The target is a DUF2383 domain-containing protein from Corynebacterium, and the sequence used here may cover just one domain of it.

Target sequence: MTDLKSTLTGANRDAVVSDMAAFIESSVSGLSGFTGMAIKGAVGAARKADQNVISKGVNRLLPEFADALDPHWRSYRENGAHSGFGDYLEEHHTEVTDSILAVADRNADSIDQPAVAKVYSSVRGKLTGIINDHLGGLGSVIEKHAA

The binder is a nanobody of 126 residues, numbered sequentially along its chain rather than by an antibody scheme.

Starting sequence: EVQLQASGGGLVQAGGSLRLSCAASGRISELSFMAWFRQAPGKEREFVTAISWSGDVTSYTDSVKGRFTISRDNAKNTVYLEMNSLKPEDTAVYYCATVSLGTLLLSDDLTDPEYWGQGTQVTVSS

The predicted pose of the binder on its target:
Amino acid sequence: MTDLKSTLTGANRDAVVSDMAAFIESSVSGLSGFTGMAIKGAVGAARKADQNVISKGVNRLLPEFADALDPHWRSYRENGAHSGFGDYLEEHHTEVTDSILAVADRNADSIDQPAVAKVYSSVRGKLTGIINDHLGGLGSVIEKHAA
Amino acid sequence: EVQLQASGGGLVQAGGSLRLSCAASGRISELSFMAWFRQAPGKEREFVTAISWSGDVTSYTDSVKGRFTISRDNAKNTVYLEMNSLKPEDTAVYYCATVSLGTLLLSDDLTDPEYWGQGTQVTVSS
Repeated sequence: MTDLKSTLTGANRDAVVSDMAAFIESSVSGLSGFTGMAIKGAVGAARKADQNVISKGVNRLLPEFADALDPHWRSYRENGAHSGFGDYLEEHHTEVTDSILAVADRNADSIDQPAVAKVYSSVRGKLTGIINDHLGGLGSVIEKHAA
Repeated sequence: EVQLQASGGGLVQAGGSLRLSCAASGRISELSFMAWFRQAPGKEREFVTAISWSGDVTSYTDSVKGRFTISRDNAKNTVYLEMNSLKPEDTAVYYCATVSLGTLLLSDDLTDPEYWGQGTQVTVSS
């Protein structure tokens, strides 16, 4: 089985980045409540600093992100218990979300734009819940390109 | 320190319109929201509407949706509230305020803003 990193960062990399950025934008747009309002405002501020901040972040992190998810992708493909990768990710949400955040945290110090770095530190405490709530869609995006 | 000056209140008949302004002196963070609150006689202040620094994110309490529009002009450091189809229930003192990103992320409501402006009276007669 070809590893997930090679699959997602190969010839289709631009399409993967585009779909993932669109997914993140849609997910942020759907957030509700005062926390949702705060995160939408923070993303808006980050975009004023760099209008391509989401796409650039996705592209930068994609290899490490794929490596973090590769064990989960392999387990999903080896088992027939789930109808989709999103369902697998939701069932294993604690470990999956921790793996995703470990990648983001490791890379937080290399954020080039001070305003973007400030946004990340401000919202970091809410990301576990937000990621958990969007694992279904995340899995669908990945499976679209990896299957 | 930020100082906020709310203005534009007055007496208007039901169905009428008013435009409130809130001018800020001092620097407002790009991560802050500007908000309008109101306090009717004998009631606690309640959230009316808020707008992000960029202007892209707005929120309205249900009772004003479709009738009130918040906007901002960062060059003038000013926030506006267009109030249309006014009802007697809209009678209140209207306050503008800033709310930091940190306050929003740590709080379930907006009852404790960092800075309050002086209020402006809006009276809607039937």

The site lies on the target's helices, between Phe34 and Lys48 and between Ala115 and Lys126, where small and hydrophobic residues mix with lysines. All structures and outcomes here are computed, and none has been confirmed by experiment. Each variant is made from, and compared with, the baseline, meaning the best design so far. Replaced residues always belong to the nanobody, and the residues they touch belong to the target.

What happens with leucine in place of Glu30, isoleucine in place of Leu31 and phenylalanine in place of Leu105? In CDR1, Glu30 grazes Ala45 and Leu31 rests on Lys118. In CDR3, Leu105 touches Ala38 and Lys126, and its backbone hydrogen-bonds to that lysine. The variant is less likely to bind, by the model, and is set aside. It has no reliable placement on the target, so no single replacement can be blamed.

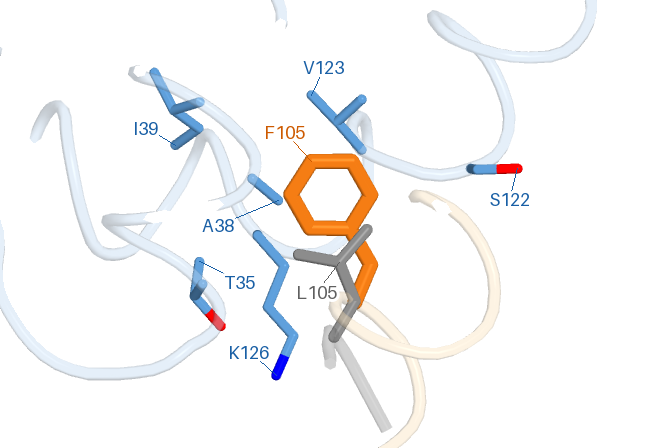
Phenylalanine in place of Leu105 near Ala38 and Lys126, with the old side chain gray, the new one orange and the target's residues blue. These views use one predicted model apiece and draw its polar contacts as dashes; the text follows the consensus of the predictions, so the two can differ.

How does the design fare with alanine in place of Ser54 and threonine in place of Val57? Both sit in CDR2, where Ser54 brushes Lys48 and Val57 lies against Lys40. The predicted chance of binding is about the same, and the baseline stays. Ala54 meets Gly44 and Lys48, while Thr57 keeps Lys40 and adds Met37. Threonine has nearly the shape of valine, and alanine is close to serine in size, which may explain why so little changes.

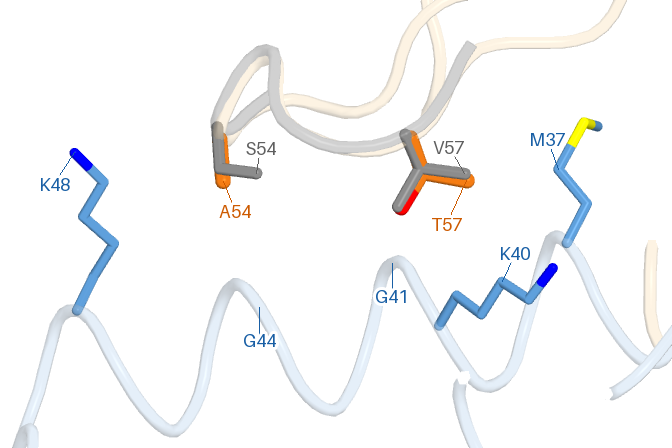
Alanine in place of Ser54 and threonine in place of Val57, beside Met37, Lys40, Gly44 and Lys48.

What about phenylalanine in place of Val57, the residue lying against Lys40? By the model, binding becomes far less likely, and valine stays. No convincing complex emerges. Since threonine is tolerated here, the likely trouble is a ring too bulky for the space beside the helix.

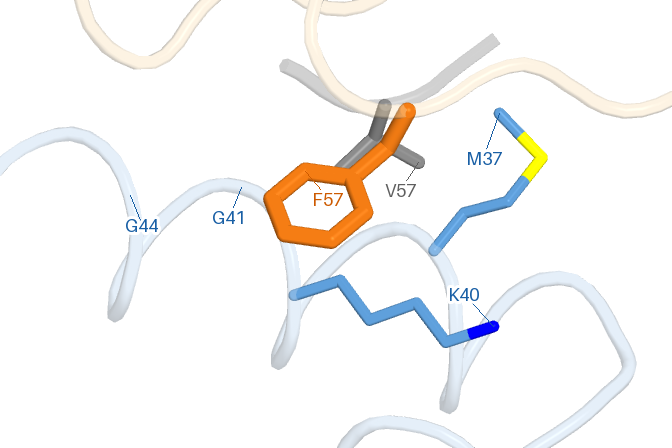
Phenylalanine in place of Val57, near Met37, Lys40, Gly41 and Gly44.

What follows from glutamate in place of Asp108 and glycine in place of Leu110, both in CDR3? Asp108 skims Phe34, and Leu110 presses against it. The model finds the variant about as likely to bind, so neither replacement is kept. Both new residues touch Phe34 only lightly, suggesting that the leucine's contact contributes little in this design.

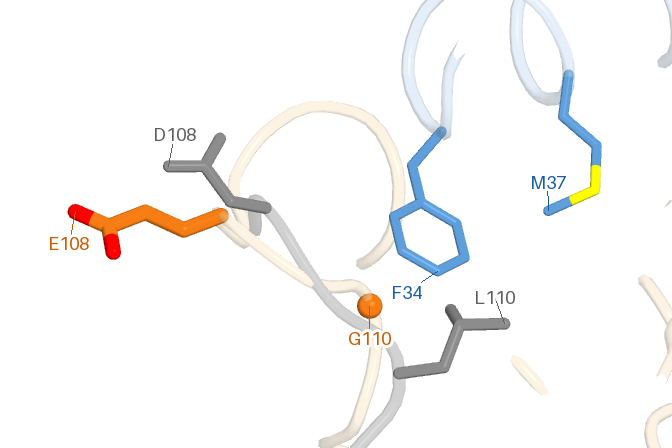
Glutamate in place of Asp108 and glycine in place of Leu110, with Phe34 and Met37.

What does isoleucine in place of Ser107 do? This CDR3 serine makes only glancing contact with Phe34. The variant is less likely to bind, by the model, and is dropped. Its position on the target is uncertain, leaving no contacts to explain the loss, though a bulky branched side chain might disturb the loop's shape.

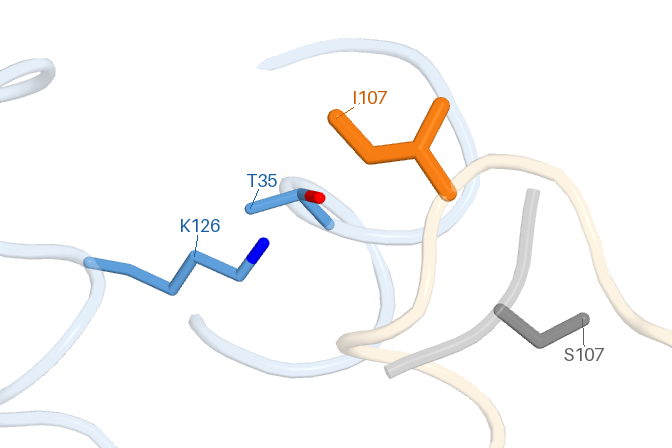
Isoleucine in place of Ser107, with Thr35 and Lys126.

What is the effect of phenylalanine in place of Ser54, which just brushes Lys48? The model makes this variant more likely to bind, and it becomes the baseline. Phe54 lies against Ala45 and Lys48. Its ring probably covers the alanine's methyl group and the hydrocarbon stem of the lysine, a surface that serine is too short to cover.

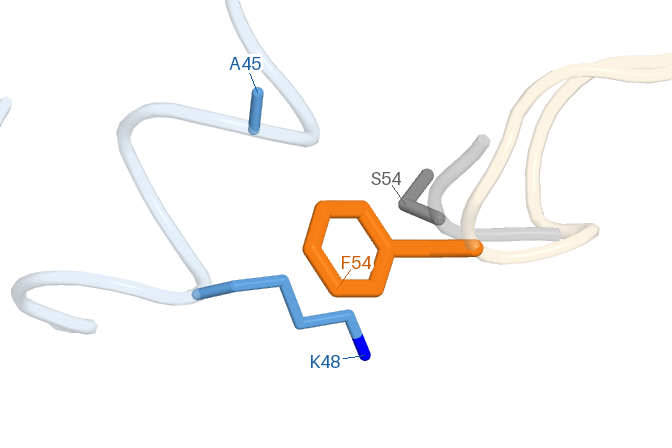
Phenylalanine in place of Ser54, beside Ala45 and Lys48.

How do tyrosine in place of Ala50 and alanine in place of Leu101 work together? Ala50, in CDR2, touches Met37, and Leu101, in CDR3, touches Ala38. The modelled likelihood of binding falls sharply, and the baseline stands. The nanobody finds no dependable position. Tyrosine may crowd Met37, or alanine may leave a gap over Ala38, but this pairing cannot separate the two.

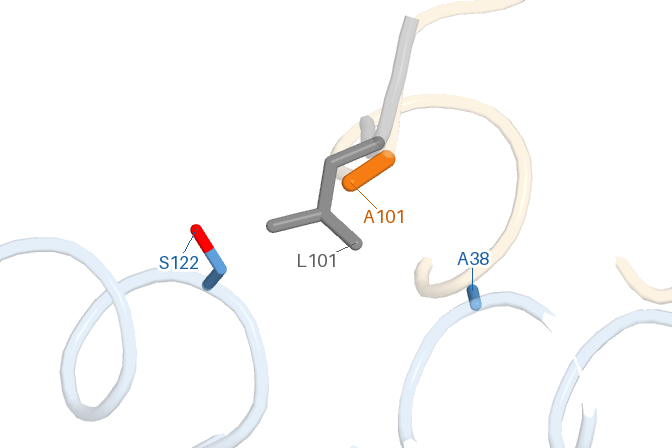
Alanine in place of Leu101, with Ala38 and Ser122.

What comes of arginine in place of Phe33, valine in place of Phe54 and serine in place of Asp108? Phe33, in CDR1, covers Met37 and Gly41, Phe54 covers Ala45 and Lys48, and Asp108 skims Phe34. This variant is far less likely to bind, by the model, and is discarded. No trustworthy arrangement is predicted. Losing both rings and bringing a charge to a nonpolar patch are plausible causes, though neither is isolated.

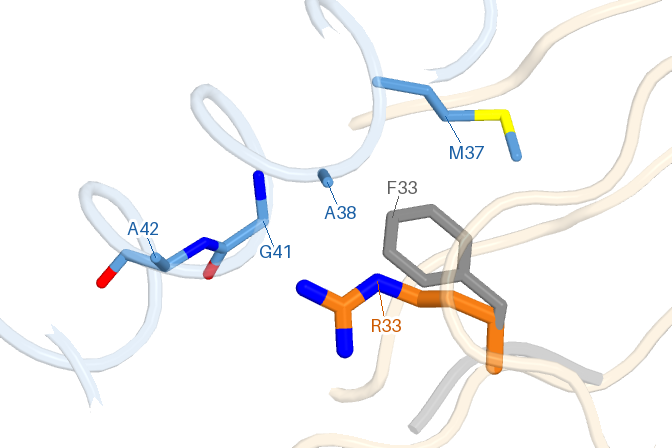
Arginine in place of Phe33, laid onto the earlier design's pose, near Met37, Ala38, Gly41 and Ala42.

What happens with valine in place of Leu101 and valine in place of Gly102? Leu101 touches Ala38, while its CDR3 neighbor Gly102 has no lasting contact. Binding is far more likely, by the model, and both valines enter the baseline. Val101 touches Ala38 and Val119, Val102 meets Lys118 and Val119, and the nanobody's Leu106 now reaches Ser122. The pair seems to extend hydrophobic contact onto the second stretch of the site, and replacing glycine may also stiffen the loop. The credit belongs to the two together.

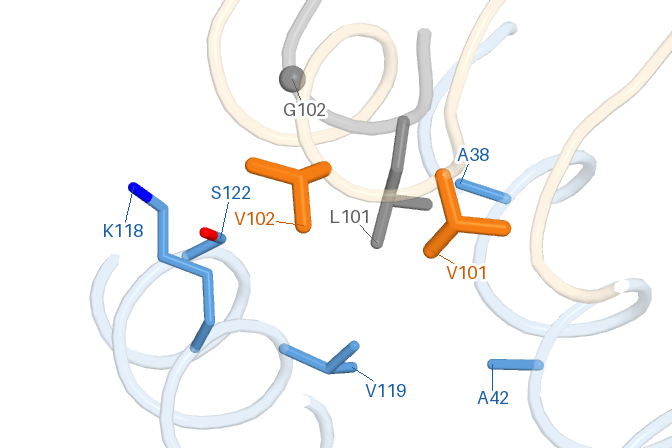
Valines in place of Leu101 and Gly102, with Ala38, Lys118, Val119 and Ser122.

What about leucine in place of Phe33, arginine in place of Phe54 and glutamate in place of Asp56? The rings cover Met37 and Gly41, and Ala45 and Lys48, respectively, while Asp56 in CDR2 grazes Gly44. The model rates binding far less likely, so the baseline holds. Leu33 keeps only Met37, Arg54 moves to Gly44, and Glu56 just reaches Gly44 and Arg47. The nanobody's Glu30, Leu31 and Phe47 gain contacts, but its Val101 loses Val119. The interface appears to shift, with the new contacts failing to make up for the old.

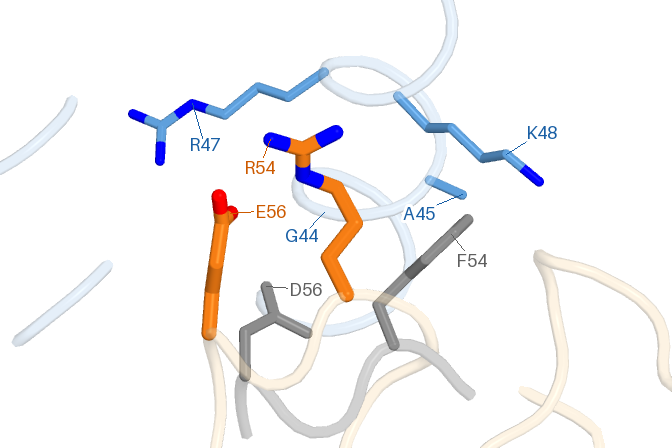
Arginine in place of Phe54 and glutamate in place of Asp56, near Gly44, Ala45, Arg47 and Lys48.

How does the design respond to glutamine in place of Phe54, serine in place of Asp56 and proline in place of Leu104? Phe54 covers Ala45 and Lys48, Asp56 grazes Gly44, and Leu104 in CDR3 touches Phe34, Met37 and Ala38. The variant is much less likely to bind, by the model, and is not kept. Gln54 hydrogen-bonds to the backbone of Gly44 and still touches Lys48, but gives up Ala45. Ser56 makes no steady contact, and Pro104 loses Met37. Amid other shifts, the nanobody's Phe33 leaves Gly41 and its Val101 leaves Val119. A new hydrogen bond apparently cannot offset the disturbed packing.

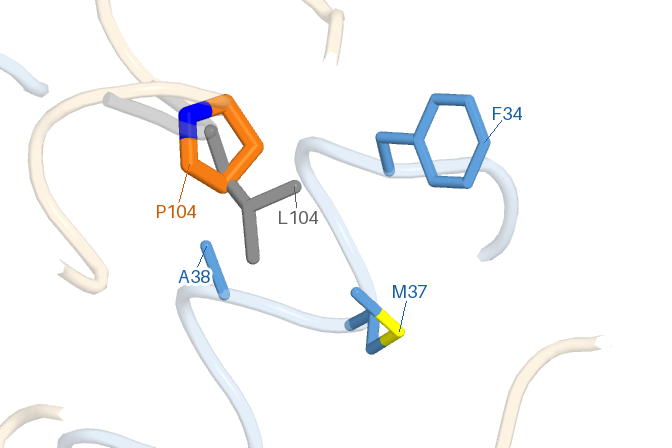
Proline in place of Leu104, with Phe34, Met37 and Ala38.

What results from isoleucine in place of Leu104, valine in place of Leu110 and arginine in place of Thr111? Leu104 touches Phe34, Met37 and Ala38, while the other two have no stable contact in this baseline. By the model, the variant is more likely to bind, and all three replacements carry forward. Ile104 keeps Phe34 and Ala38, Val110 meets Phe34, and Arg111 has no regular partner. The nanobody's Phe33 gains Ala38, and its Asp108 now hydrogen-bonds to Thr35, including that residue's backbone. CDR3 may sit better against the helix, though no one replacement can be credited.

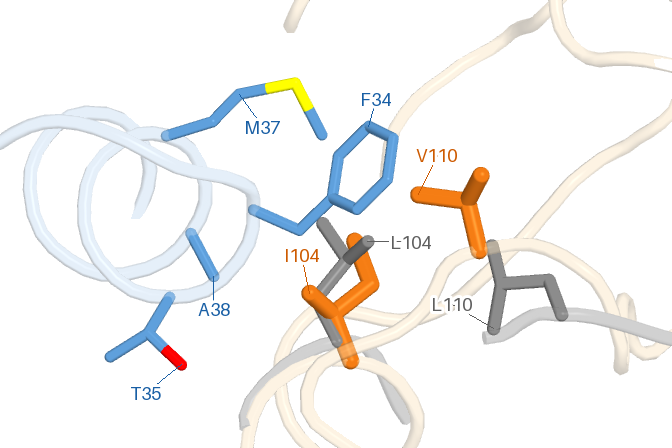
Isoleucine in place of Leu104 and valine in place of Leu110, with Phe34, Thr35, Met37 and Ala38.

What do glutamate in place of Phe33, phenylalanine in place of Val101 and serine in place of Leu106 do? Phe33 covers Met37, Ala38 and Gly41, Val101 touches Ala38, and Leu106 touches Ser122. Predicted binding becomes far less likely, and the baseline remains. The model cannot settle on a complex. A buried charge at 33, crowding at 101 or lost contact at 106 could each contribute.

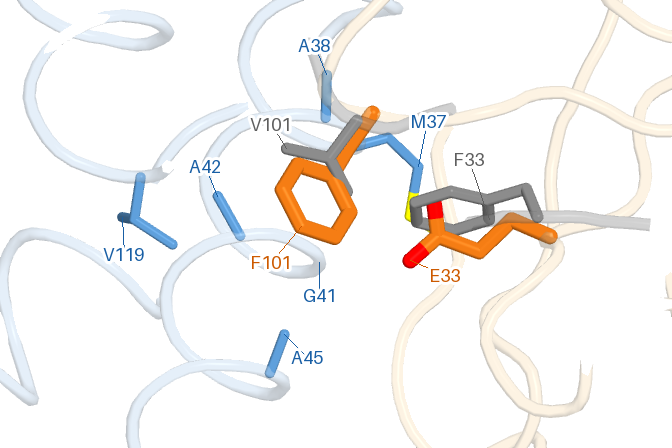
Glutamate in place of Phe33 and phenylalanine in place of Val101, near Met37, Ala38, Gly41 and Val119.

What is the effect of glutamine in place of Ile104, which lies against Phe34 and Ala38? This replacement leaves the design far less likely to bind, by the model, so isoleucine stays. Gln104 only skims Phe34, and the nanobody's Leu31, Phe54 and Val102 lose Ala42, Ala45 and Val119, respectively. A hydrophobic side chain here probably helps seat all three loops, which a polar amide does poorly.

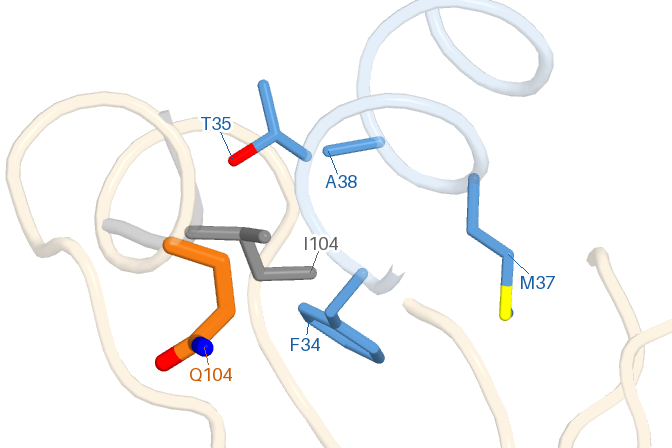
Glutamine in place of Ile104, with Phe34, Thr35, Met37 and Ala38.

And glutamine in place of Phe33, which covers Met37, Ala38 and Gly41? The model finds binding far less likely, and phenylalanine is retained. Gln33 touches Met37 and hydrogen-bonds to its backbone, but loses Ala38 and Gly41. The nanobody's Val57 gains Met37, while its Val102 loses Val119. Alanine and glycine leave a flat patch on the helix, which a broad ring presumably covers better than a narrow polar chain.

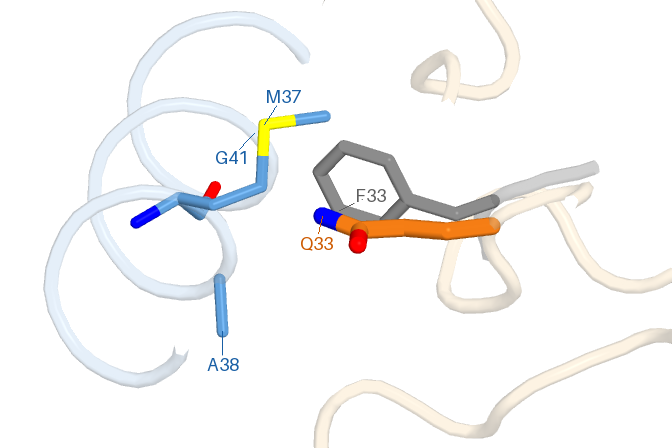
Glutamine in place of Phe33, beside Met37, Ala38 and Gly41.

How do phenylalanine in place of Leu31, arginine in place of Val101 and isoleucine in place of Leu105 fare? In this baseline Leu31 touches Ala42, Val101 touches Ala38, and Leu105 spans Thr35, Ala38, Ser122 and Val123. The variant is far less likely to bind, by the model, and is left behind. No reliable placement is found. A long, charged arginine over Ala38 is a reasonable suspect, but the other replacements may matter too.

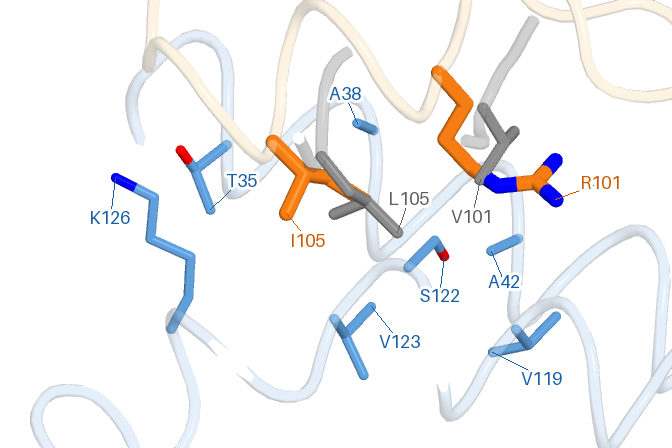
Arginine in place of Val101 and isoleucine in place of Leu105, with Thr35, Ala38, Val119, Ser122 and Val123.

What happens with threonine in place of Val57 and tyrosine in place of Asp108? Val57 lies against Lys40, and Asp108 hydrogen-bonds to Thr35. Binding is less likely, by the model, and the baseline is unchanged. Thr57 keeps Lys40, whereas Tyr108 rests on Lys126 without the bonds to Thr35. Their loss is the likelier cause, since Thr57 appears earlier in a variant that makes little difference.

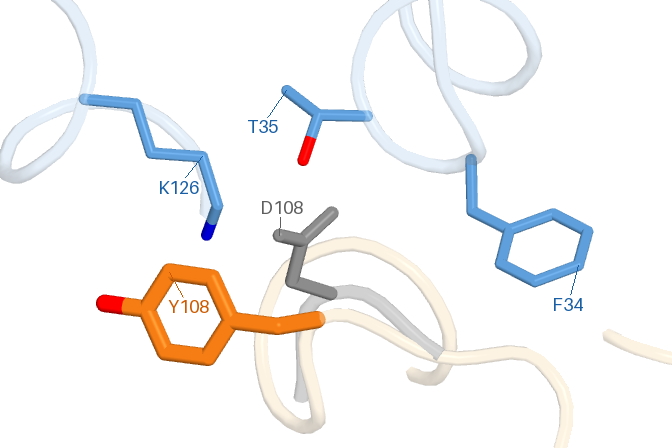
Tyrosine in place of Asp108, with Phe34, Thr35 and Lys126.

What about phenylalanine in place of Leu31 and leucine in place of Phe33? Leu31 touches Ala42, and Phe33 covers Met37, Ala38 and Gly41. The model judges this variant less likely to bind, and it is not adopted. Phe31 spreads over Ala42, Ala45, Ala115 and Val119, and the nanobody's Leu105 gains Ile39, but Leu33 holds only Met37. The wider contact at 31 seemingly fails to repay the loss over Ala38 and Gly41, although Phe31 is never tested alone.

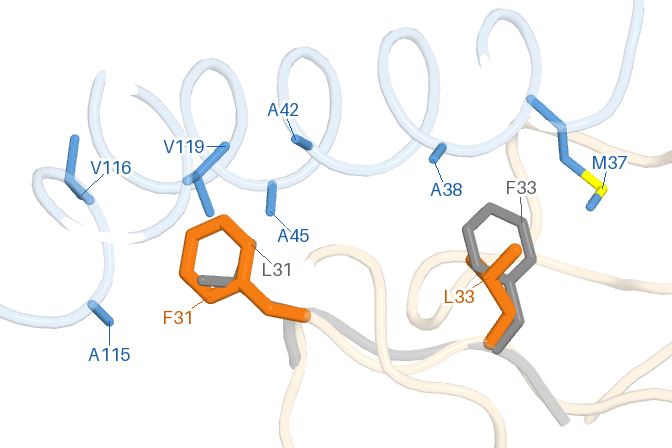
Phenylalanine in place of Leu31 and leucine in place of Phe33, with Met37, Ala38, Ala42, Ala45, Ala115 and Val119.

The best design overall differs from the start by carrying Phe54, Val101, Val102, Ile104, Val110 and Arg111. By the model, it is far more likely to bind than the starting nanobody, and its interface is predicted with confidence.

Final sequence: EVQLQASGGGLVQAGGSLRLSCAASGRISELSFMAWFRQAPGKEREFVTAISWFGDVTSYTDSVKGRFTISRDNAKNTVYLEMNSLKPEDTAVYYCATVSVVTILLSDDVRDPEYWGQGTQVTVSS

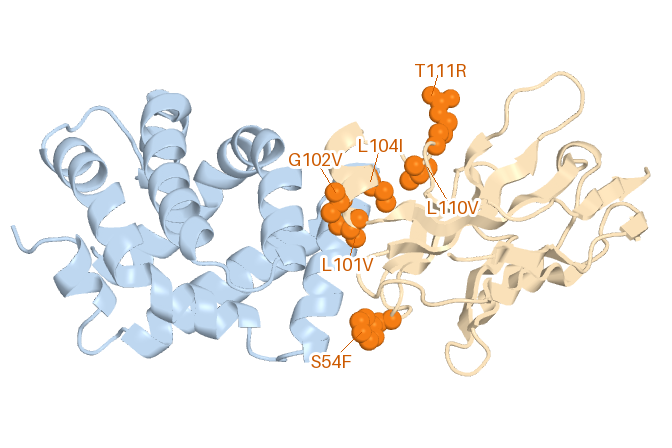
The whole final complex, with the target pale blue, the binder pale orange and the side chains that differ from the start as orange spheres.

The predictions favor a mostly hydrophobic nanobody surface fitted closely to the target's helices. They favor an aromatic ring at position 33 over the target's Met37, Ala38 and Gly41, and another at 54 over Ala45 and Lys48. In CDR3, they favor valines at 101 and 102, against Ala38 and against Lys118 and Val119, along with isoleucine or leucine at 104 against Phe34 and Ala38. The nanobody's Leu105 and Leu106 continue this surface toward Ser122, and its Asp108 supplies hydrogen bonds to Thr35.

The predictions argue against glutamine at 33 or 104, a large ring at 57 and isoleucine at 107. Less firmly, because these come only in combinations, they disfavor charges at 33, 54 or 101, a ring at 50 or 101, and losing the aspartate at 108 once it bonds to Thr35. Throughout, the model prefers snug nonpolar cover of the helices to a new hydrogen bond gained at its expense.